Client: What is the target, and where does the binder sit?

Consultant: It is Cas6/Csy4, a subtype I-F CRISPR-associated endoribonuclease from Selenomonas. The site spans helices, strands and loops, mixing hydrophobic patches with charged side chains.

Client: The target sequence is: MFSQMIIIKPGTGISANVIISEDIFPVLHRLFVNHGKKFGITFPAYTFDKKGILGNIIEVLCEDKEALAELRLEEVLAPIKDYVKVKREIAATDDYMLFKRVRGENQFETTKRRMEKRGHTELGRPLAMHIRKKNQQVFCHAYIMVKSASTGKAYNIFVAPADVKHGNFSAYGLVLRGEEHA

The starting design, a 66-residue helical minibinder, is: SVEENLKDREEDIIAQAINLLNAIISLIEKGPLTETIIRRIKTGIESIKLQYDQLMFAIKVYKAEQ

Folding the sequences together gives this model.
């Protein structure tokens, strides 16, 4: 496993999560779509105390050293070099952590959106209990804000550490759901 | 508890809004806002709005469950 870190500089006045969501993640997603689903994203400064926080470091992972170098991360991120430092590519240490997308909170968003589309403004207790049962934790996970390509609407991708060190990645660089148990 | 979690999320959203306002003031004091900085501020505002809408829905679900 090889890695390249992107470090968000302190003192910008703008939160790390905004810089990840606005400036870094869209660039990485585009690169992963164009270069293939073989890159992971991880967050070495991630913390969890009642809520997950991504921190100020984004690490791009790949088993193929040359594939990671072909992304040319330092060149691609040069327009924001005042806000980020791109470290040189290294062999990853054994303590790296993969991240997965949290699916339960997405079901909450889908249910909310479906109700609004159908004009349902009132919730009966049976439906509320159903929604609560499917969404046992609410907003405790770290997130990246993205915009839908088709609608332009903003939504959150919720993320958490995966229990696996290997697996296939989505175009977002997150471990695919079925492989976190493999 | 669910009530404590919802309260914690409300307080976190308020803190994020205050921090963003303070960041905007600091950026204005440094000079004119660039198009890039304005885009980042808009993203921060949009993120707070999204979290607030989700929190209001979660509260609605919690109250309906009771």

Consultant: Bear in mind that every structure and outcome here is computed, not measured.

Client: The binder's Leu27 rests on target Ile14, while its Thr43 touches target Val18 and Met145 and hydrogen-bonds to Glu22. True or false: L27I+T43F binds less tightly than the start.

Consultant: True, it is predicted to bind less tightly. No reliable pose emerges to explain why, though phenylalanine cannot supply threonine's hydrogen bond.

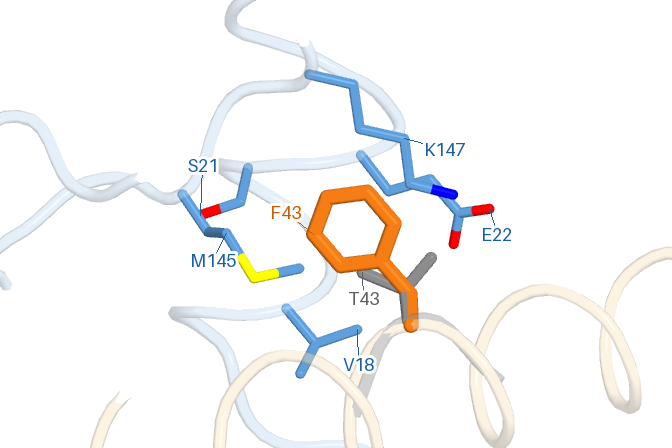
T43F, old side chain gray and new orange, with target Val18, Glu22 and Met145 in blue. The close-ups each come from a single predicted structure, whose polar contacts are dashed; the text goes by what most predictions agree on, which may be fewer bonds.

Client: Does L27R alone, replacing that leucine against target Ile14, leave binding intact?

Consultant: No, it impairs predicted binding, so the start stays. The placement is uncertain, but a charge plausibly suits that hydrophobic neighbor poorly.

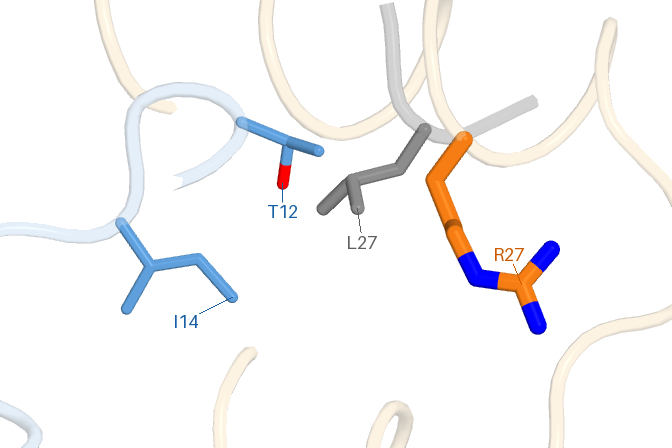
L27R beside target Thr12 and Ile14.

Client: Binder Gly44 grazes target Val18, and binder Leu50 lies against target Met145, Ala154 and Tyr155. How does G44V+L50I alter the interaction?

Consultant: The predicted interaction is greatly diminished, with no dependable pose. Added bulk at 44 or altered branching at 50 might spoil the fit.

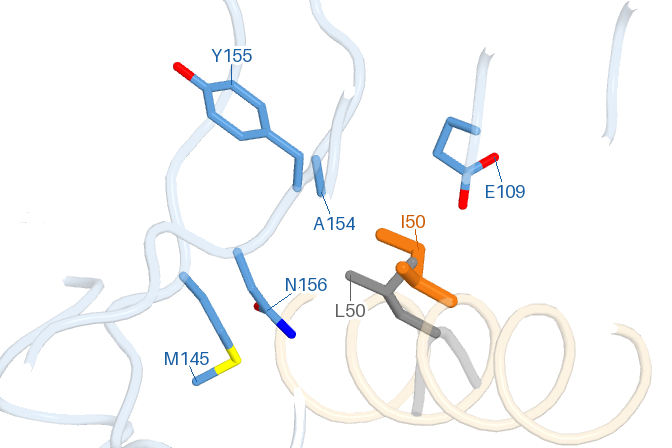
L50I with target Met145, Ala154 and Tyr155.

Client: I'm thinking about R40H. The arginine touches target Ile14, salt-bridges to Asp23 and hydrogen-bonds to Tyr83. Worth it?

Consultant: Probably, yes. A gain is predicted, making this the best design so far. Histidine nestles among target Ile14, Ile19, Glu22 and Tyr83 and hydrogen-bonds to Asp23, while binder Thr36 gains contact with target Tyr83. The compact ring seems to fit better while keeping a polar link.

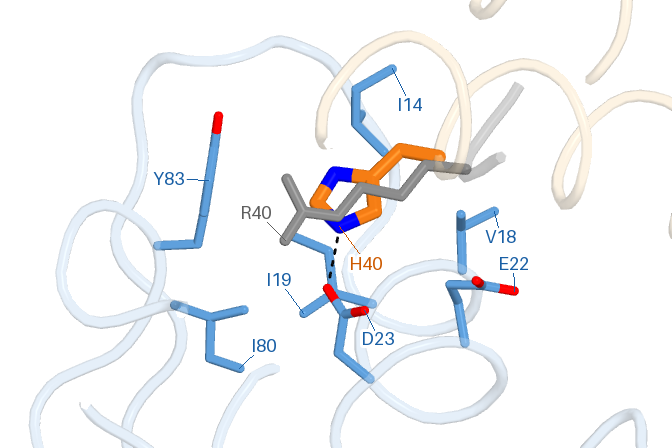
R40H among target Ile14, Ile19, Glu22, Asp23 and Tyr83.

Client: Binder Leu21 has no lasting target contact, and binder Gln54 hydrogen-bonds to target Glu109 and touches Phe139. True or false: adding L21I+Q54N weakens binding.

Consultant: False; predicted binding tightens, and both mutations carry forward. Binder Ile21 stays off the interface, while Asn54 trades the hydrogen bond for packing against target Phe108, alongside Phe139. The shorter amide may suit those rings, but either mutation could be responsible.

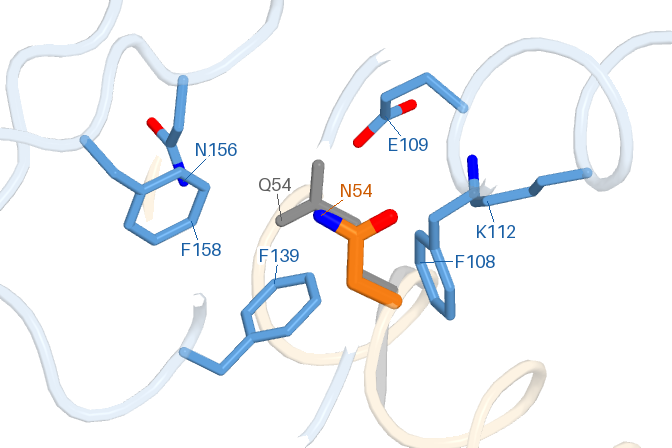
Q54N near target Phe108, Glu109 and Phe139.

Client: Binder Tyr62 also lacks a steady target partner. Does Y62Q leave binding intact?

Consultant: No, modelled binding suffers. Glutamine finds no partner either, so the effect is presumably indirect; elsewhere, contacts with target Thr12, Ile19 and Phe108 drop away.

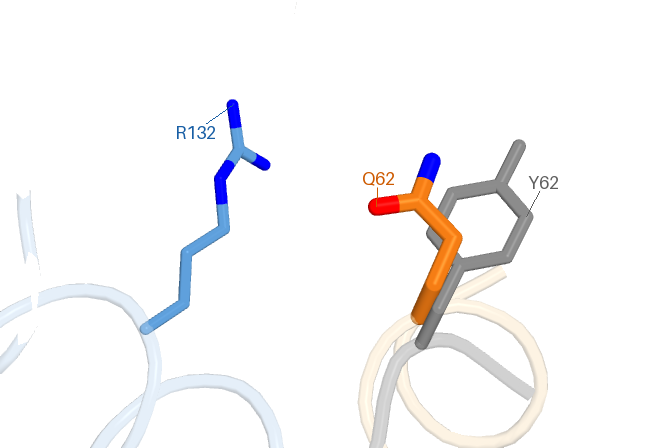
Y62Q with target Arg132.

Client: Binder Leu27 now touches target Thr12 and Ile14, and binder Lys60 skims target Met115 and Thr121. What does L27S+K60E do to the interaction?

Consultant: It is predicted to diminish it. The serine only brushes target Thr12, and the glutamate target Leu123. Losing leucine's hydrophobic packing is one likely cost.

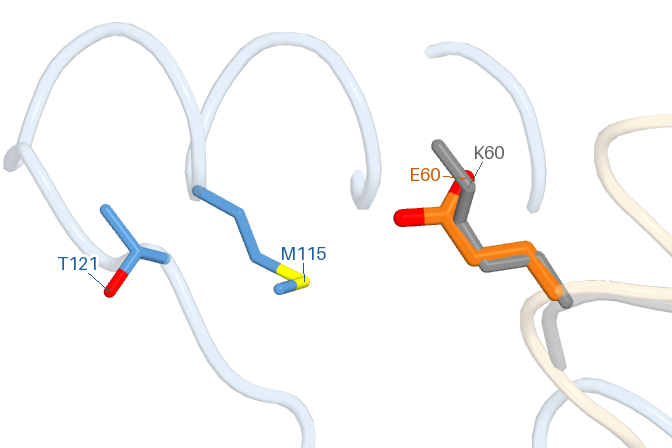
K60E near target Met115 and Thr121.

Client: Is T43K+D53E worth it? Binder Thr43 touches target Val18 and hydrogen-bonds to Glu22, while binder Asp53 hardly reaches target Lys112.

Consultant: Probably not; binding is predicted to fall. The new lysine salt-bridges to target Glu22 and touches Val18, Ser21 and Met145, while binder Glu53 stays marginal. These contacts don't explain the loss.

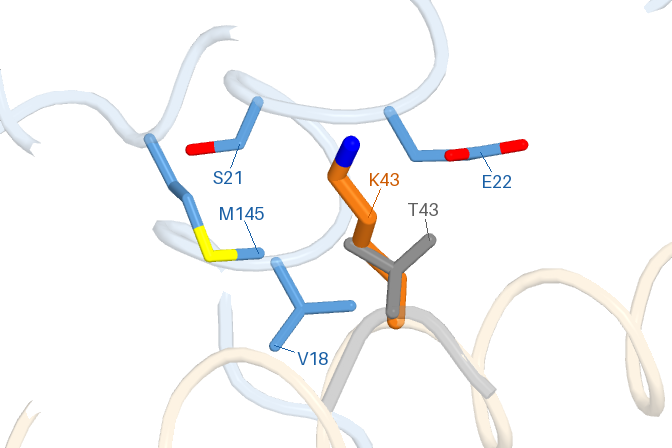
T43K with target Val18, Ser21, Glu22 and Met145.

Client: Binder His40 touches target Ile14, Ile19 and Tyr83 and bonds to Asp23. Binder Glu46 meets target Met145 and Ala154 and pairs with Lys147. True or false: H40V+E46Y binds less tightly than the best design so far.

Consultant: True, far less tightly in the prediction. Valine keeps only target Ile14, and tyrosine only Met145. Giving up both the hydrogen bond and the salt bridge probably hurts.

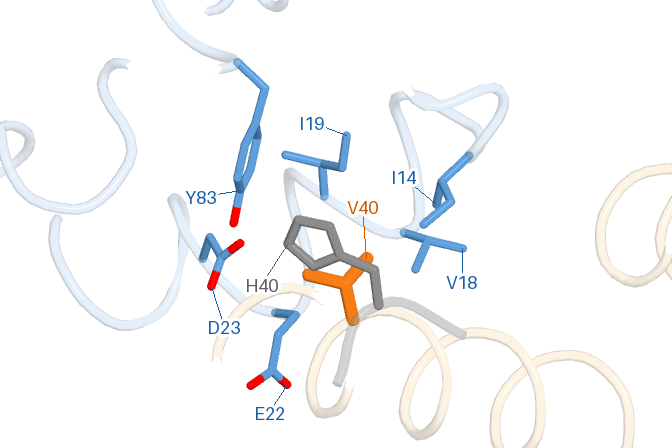
H40V among target Ile14, Ile19, Asp23 and Tyr83.

Client: Does D8K+H40R leave binding intact? Binder Asp8 just grazes target Lys50, and the histidine holds that bond to target Asp23.

Consultant: No, predicted binding is severely impaired, with no trustworthy pose. Arginine already ranks below histidine here, and a lysine near target Lys50 might add repulsion.

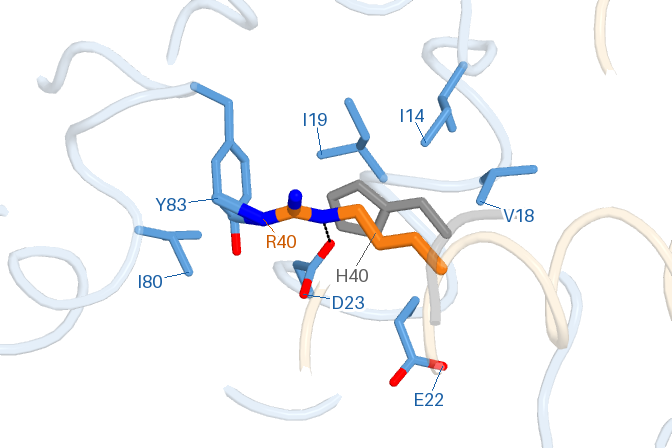
H40R with target Ile14, Glu22, Asp23 and Tyr83.

Client: Binder Leu50 rests on target Met145 and Tyr155, and binder Lys60 still skims target Met115 and Thr121. State how L50M+K60N alters the interaction.

Consultant: The computed interaction is greatly diminished. Methionine additionally reaches target Ala154 and Asn156, while binder Asn60 has no stable partner. The contacts offer no clear cause, though leucine's shape may matter more than reach.

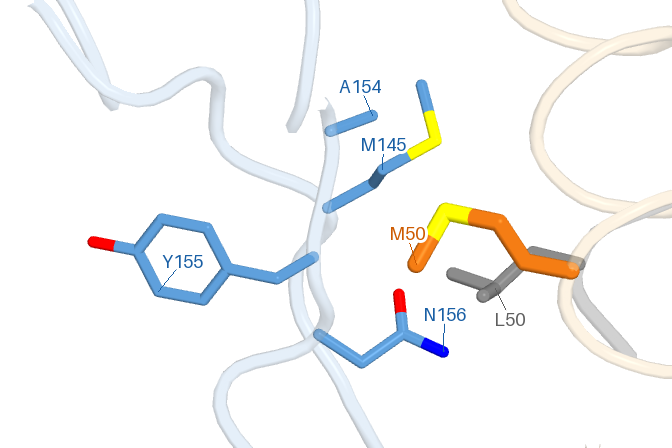
L50M against target Met145, Ala154, Tyr155 and Asn156.

Client: G44S+L50G changes that same leucine and the glycine skirting target Val18. Worth it?

Consultant: Probably not; a steep fall is predicted. The serine only brushes target Ile14 and Val18, and binder Gly50 loses hold of the target. Glycine probably leaves the hydrophobic patch uncovered and may loosen the helix.

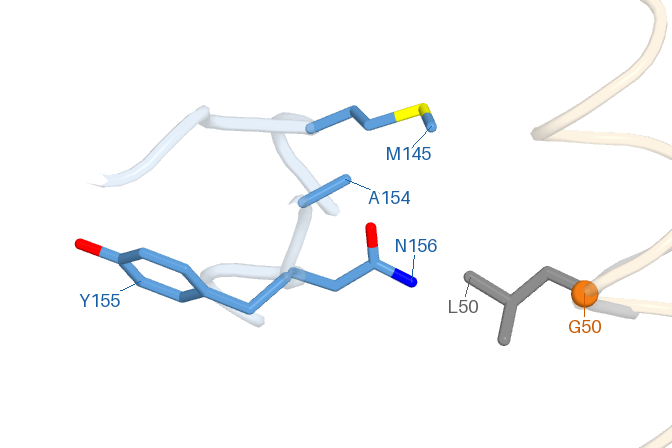
L50G opposite target Met145, Ala154 and Tyr155.

Client: Binder Arg9 hydrogen-bonds to target Asn135 and touches Phe139; binder Asp12 scarcely meets target Lys51. True or false: R9S+D12Q binds less tightly.

Consultant: True, according to the prediction. Serine keeps target Phe139 and glutamine leans on Lys51, but the hydrogen bond goes. Removing the negative charge near that lysine may also contribute.

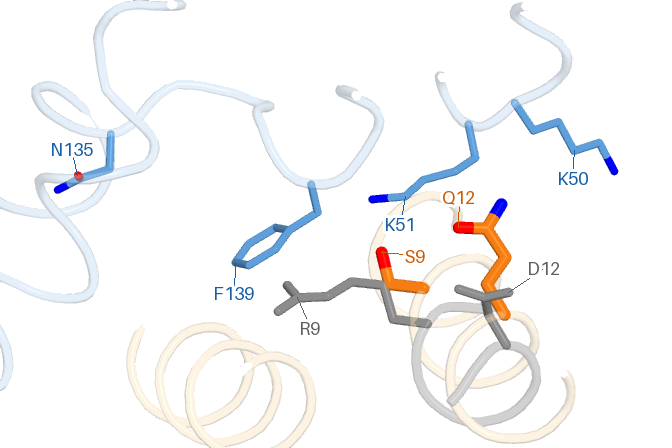
R9S+D12Q with target Lys50, Lys51, Asn135 and Phe139.

Client: Does R9K alone, replacing that arginine beside target Asn135 and Phe139, leave binding intact?

Consultant: Yes, predicted binding is essentially untouched, though the mutation isn't kept. Lysine retains target Phe139, and binder Asp12 gains a salt bridge to target Lys51. The arginine's hydrogen bond appears dispensable.

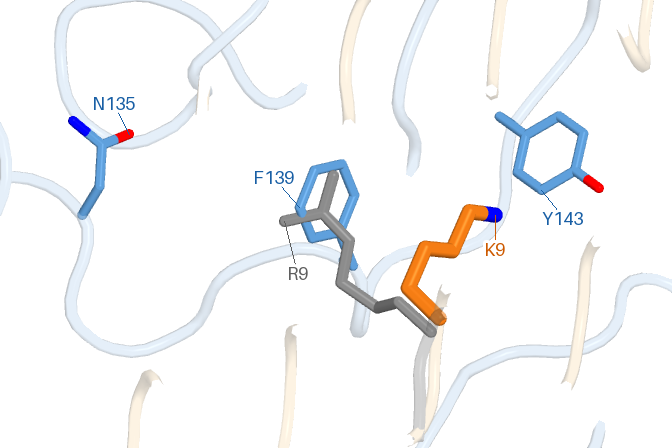
R9K near target Asn135 and Phe139.

Client: Binder Leu27 sits against target Thr12 and Ile14, and binder Ile37 against target Tyr83. How does L27Q+I37K change the interaction?

Consultant: It is expected to weaken. Glutamine hydrogen-bonds to the backbone of target Thr12, and lysine hardly touches Tyr83. The new bond apparently cannot repay the lost hydrophobic packing.

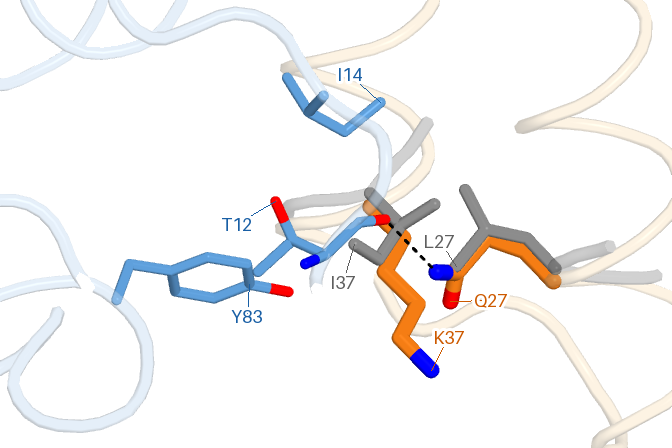
L27Q+I37K with target Thr12, Ile14 and Tyr83.

Client: I'm considering Q51R+A58S. Binder Gln51 touches and hydrogen-bonds to target Tyr143; binder Ala58 grazes target Phe108 and Asn135. Worth it?

Consultant: Probably, yes. A gain is predicted, and both carry forward. Arginine keeps both interactions with target Tyr143 despite nearing the like-charged target Lys51, and serine brushes Phe108 and Phe139. Binder Asp12 pairs with target Lys51, and binder His40 adds target Val18 and Glu22. Those shifts may help, but neither mutation can be credited alone.

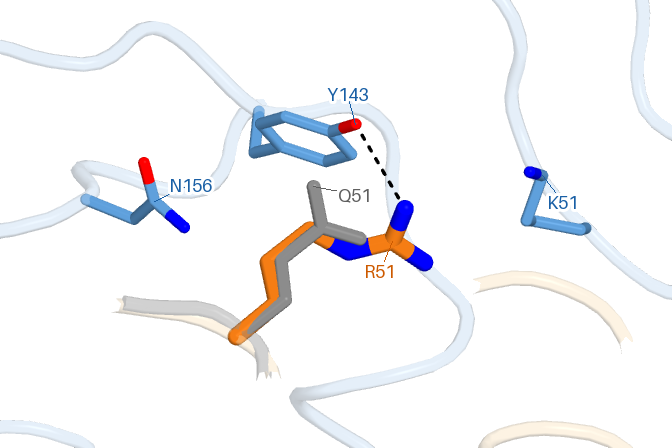
Q51R beside target Lys51, Tyr143 and Asn156.

Client: Binder Thr36 touches target Tyr83, and binder Lys60 now rests on target Met115. True or false: the T36I+K60A variant binds less tightly than the best design so far.

Consultant: False; predicted binding is roughly equal, and neither is kept. Isoleucine retains target Tyr83 and alanine meets His120, suggesting some tolerance at these positions.

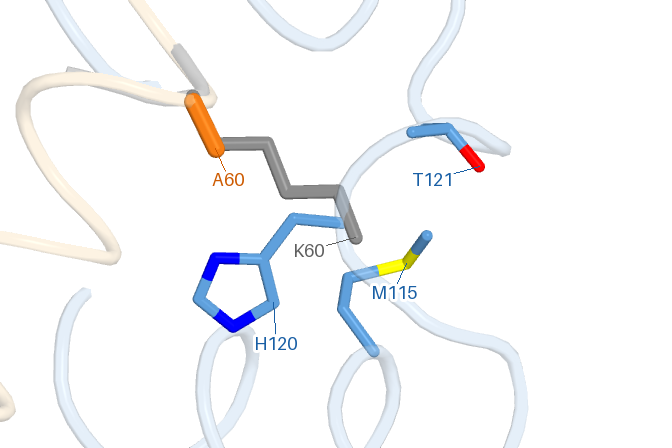
K60A near target Met115, His120 and Thr121.

Client: Which variant ranks best overall?

Consultant: The one carrying L21I+R40H+Q51R+Q54N+A58S, predicted to bind far better than the start, with a confidently modelled interface: SVEENLKDREEDIIAQAINLINAIISLIEKGPLTETIIRHIKTGIESIKLRYDNLMFSIKVYKAEQ

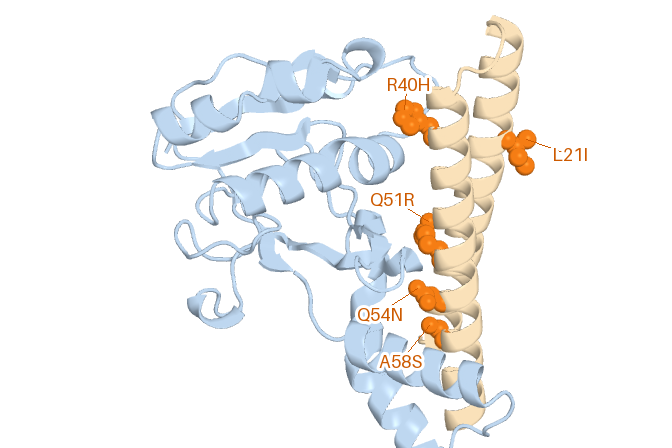
The final complex, target pale blue and binder pale orange, with side chains that differ from the start as orange spheres.

Client: So what does this target want from a binder?

Consultant: The predictions favor an interface carried mainly by the binder's second helix. The clearest preference is histidine at 40, packed near target Ile14 and Tyr83 and bonded to Asp23. Leucine is favored at 27, against target Ile14, and apparently at 50, over target Met145 and Tyr155.

Paired mutations give more tentative support to binder Thr43 bonding to target Glu22, glycine at 44, and acids at 12 and 46 facing target Lys51 and Lys147. They also favor binder Ile21 with Asn54, and Arg51 with Ser58. Binder Phe57 and Val61 supply hydrophobic packing, and Arg39 and Glu65 salt bridges, though no variant tests them.

The predictions argue against polar replacements at 27, larger side chains at 43, and glutamine at 62, even though that position makes no steady target contact.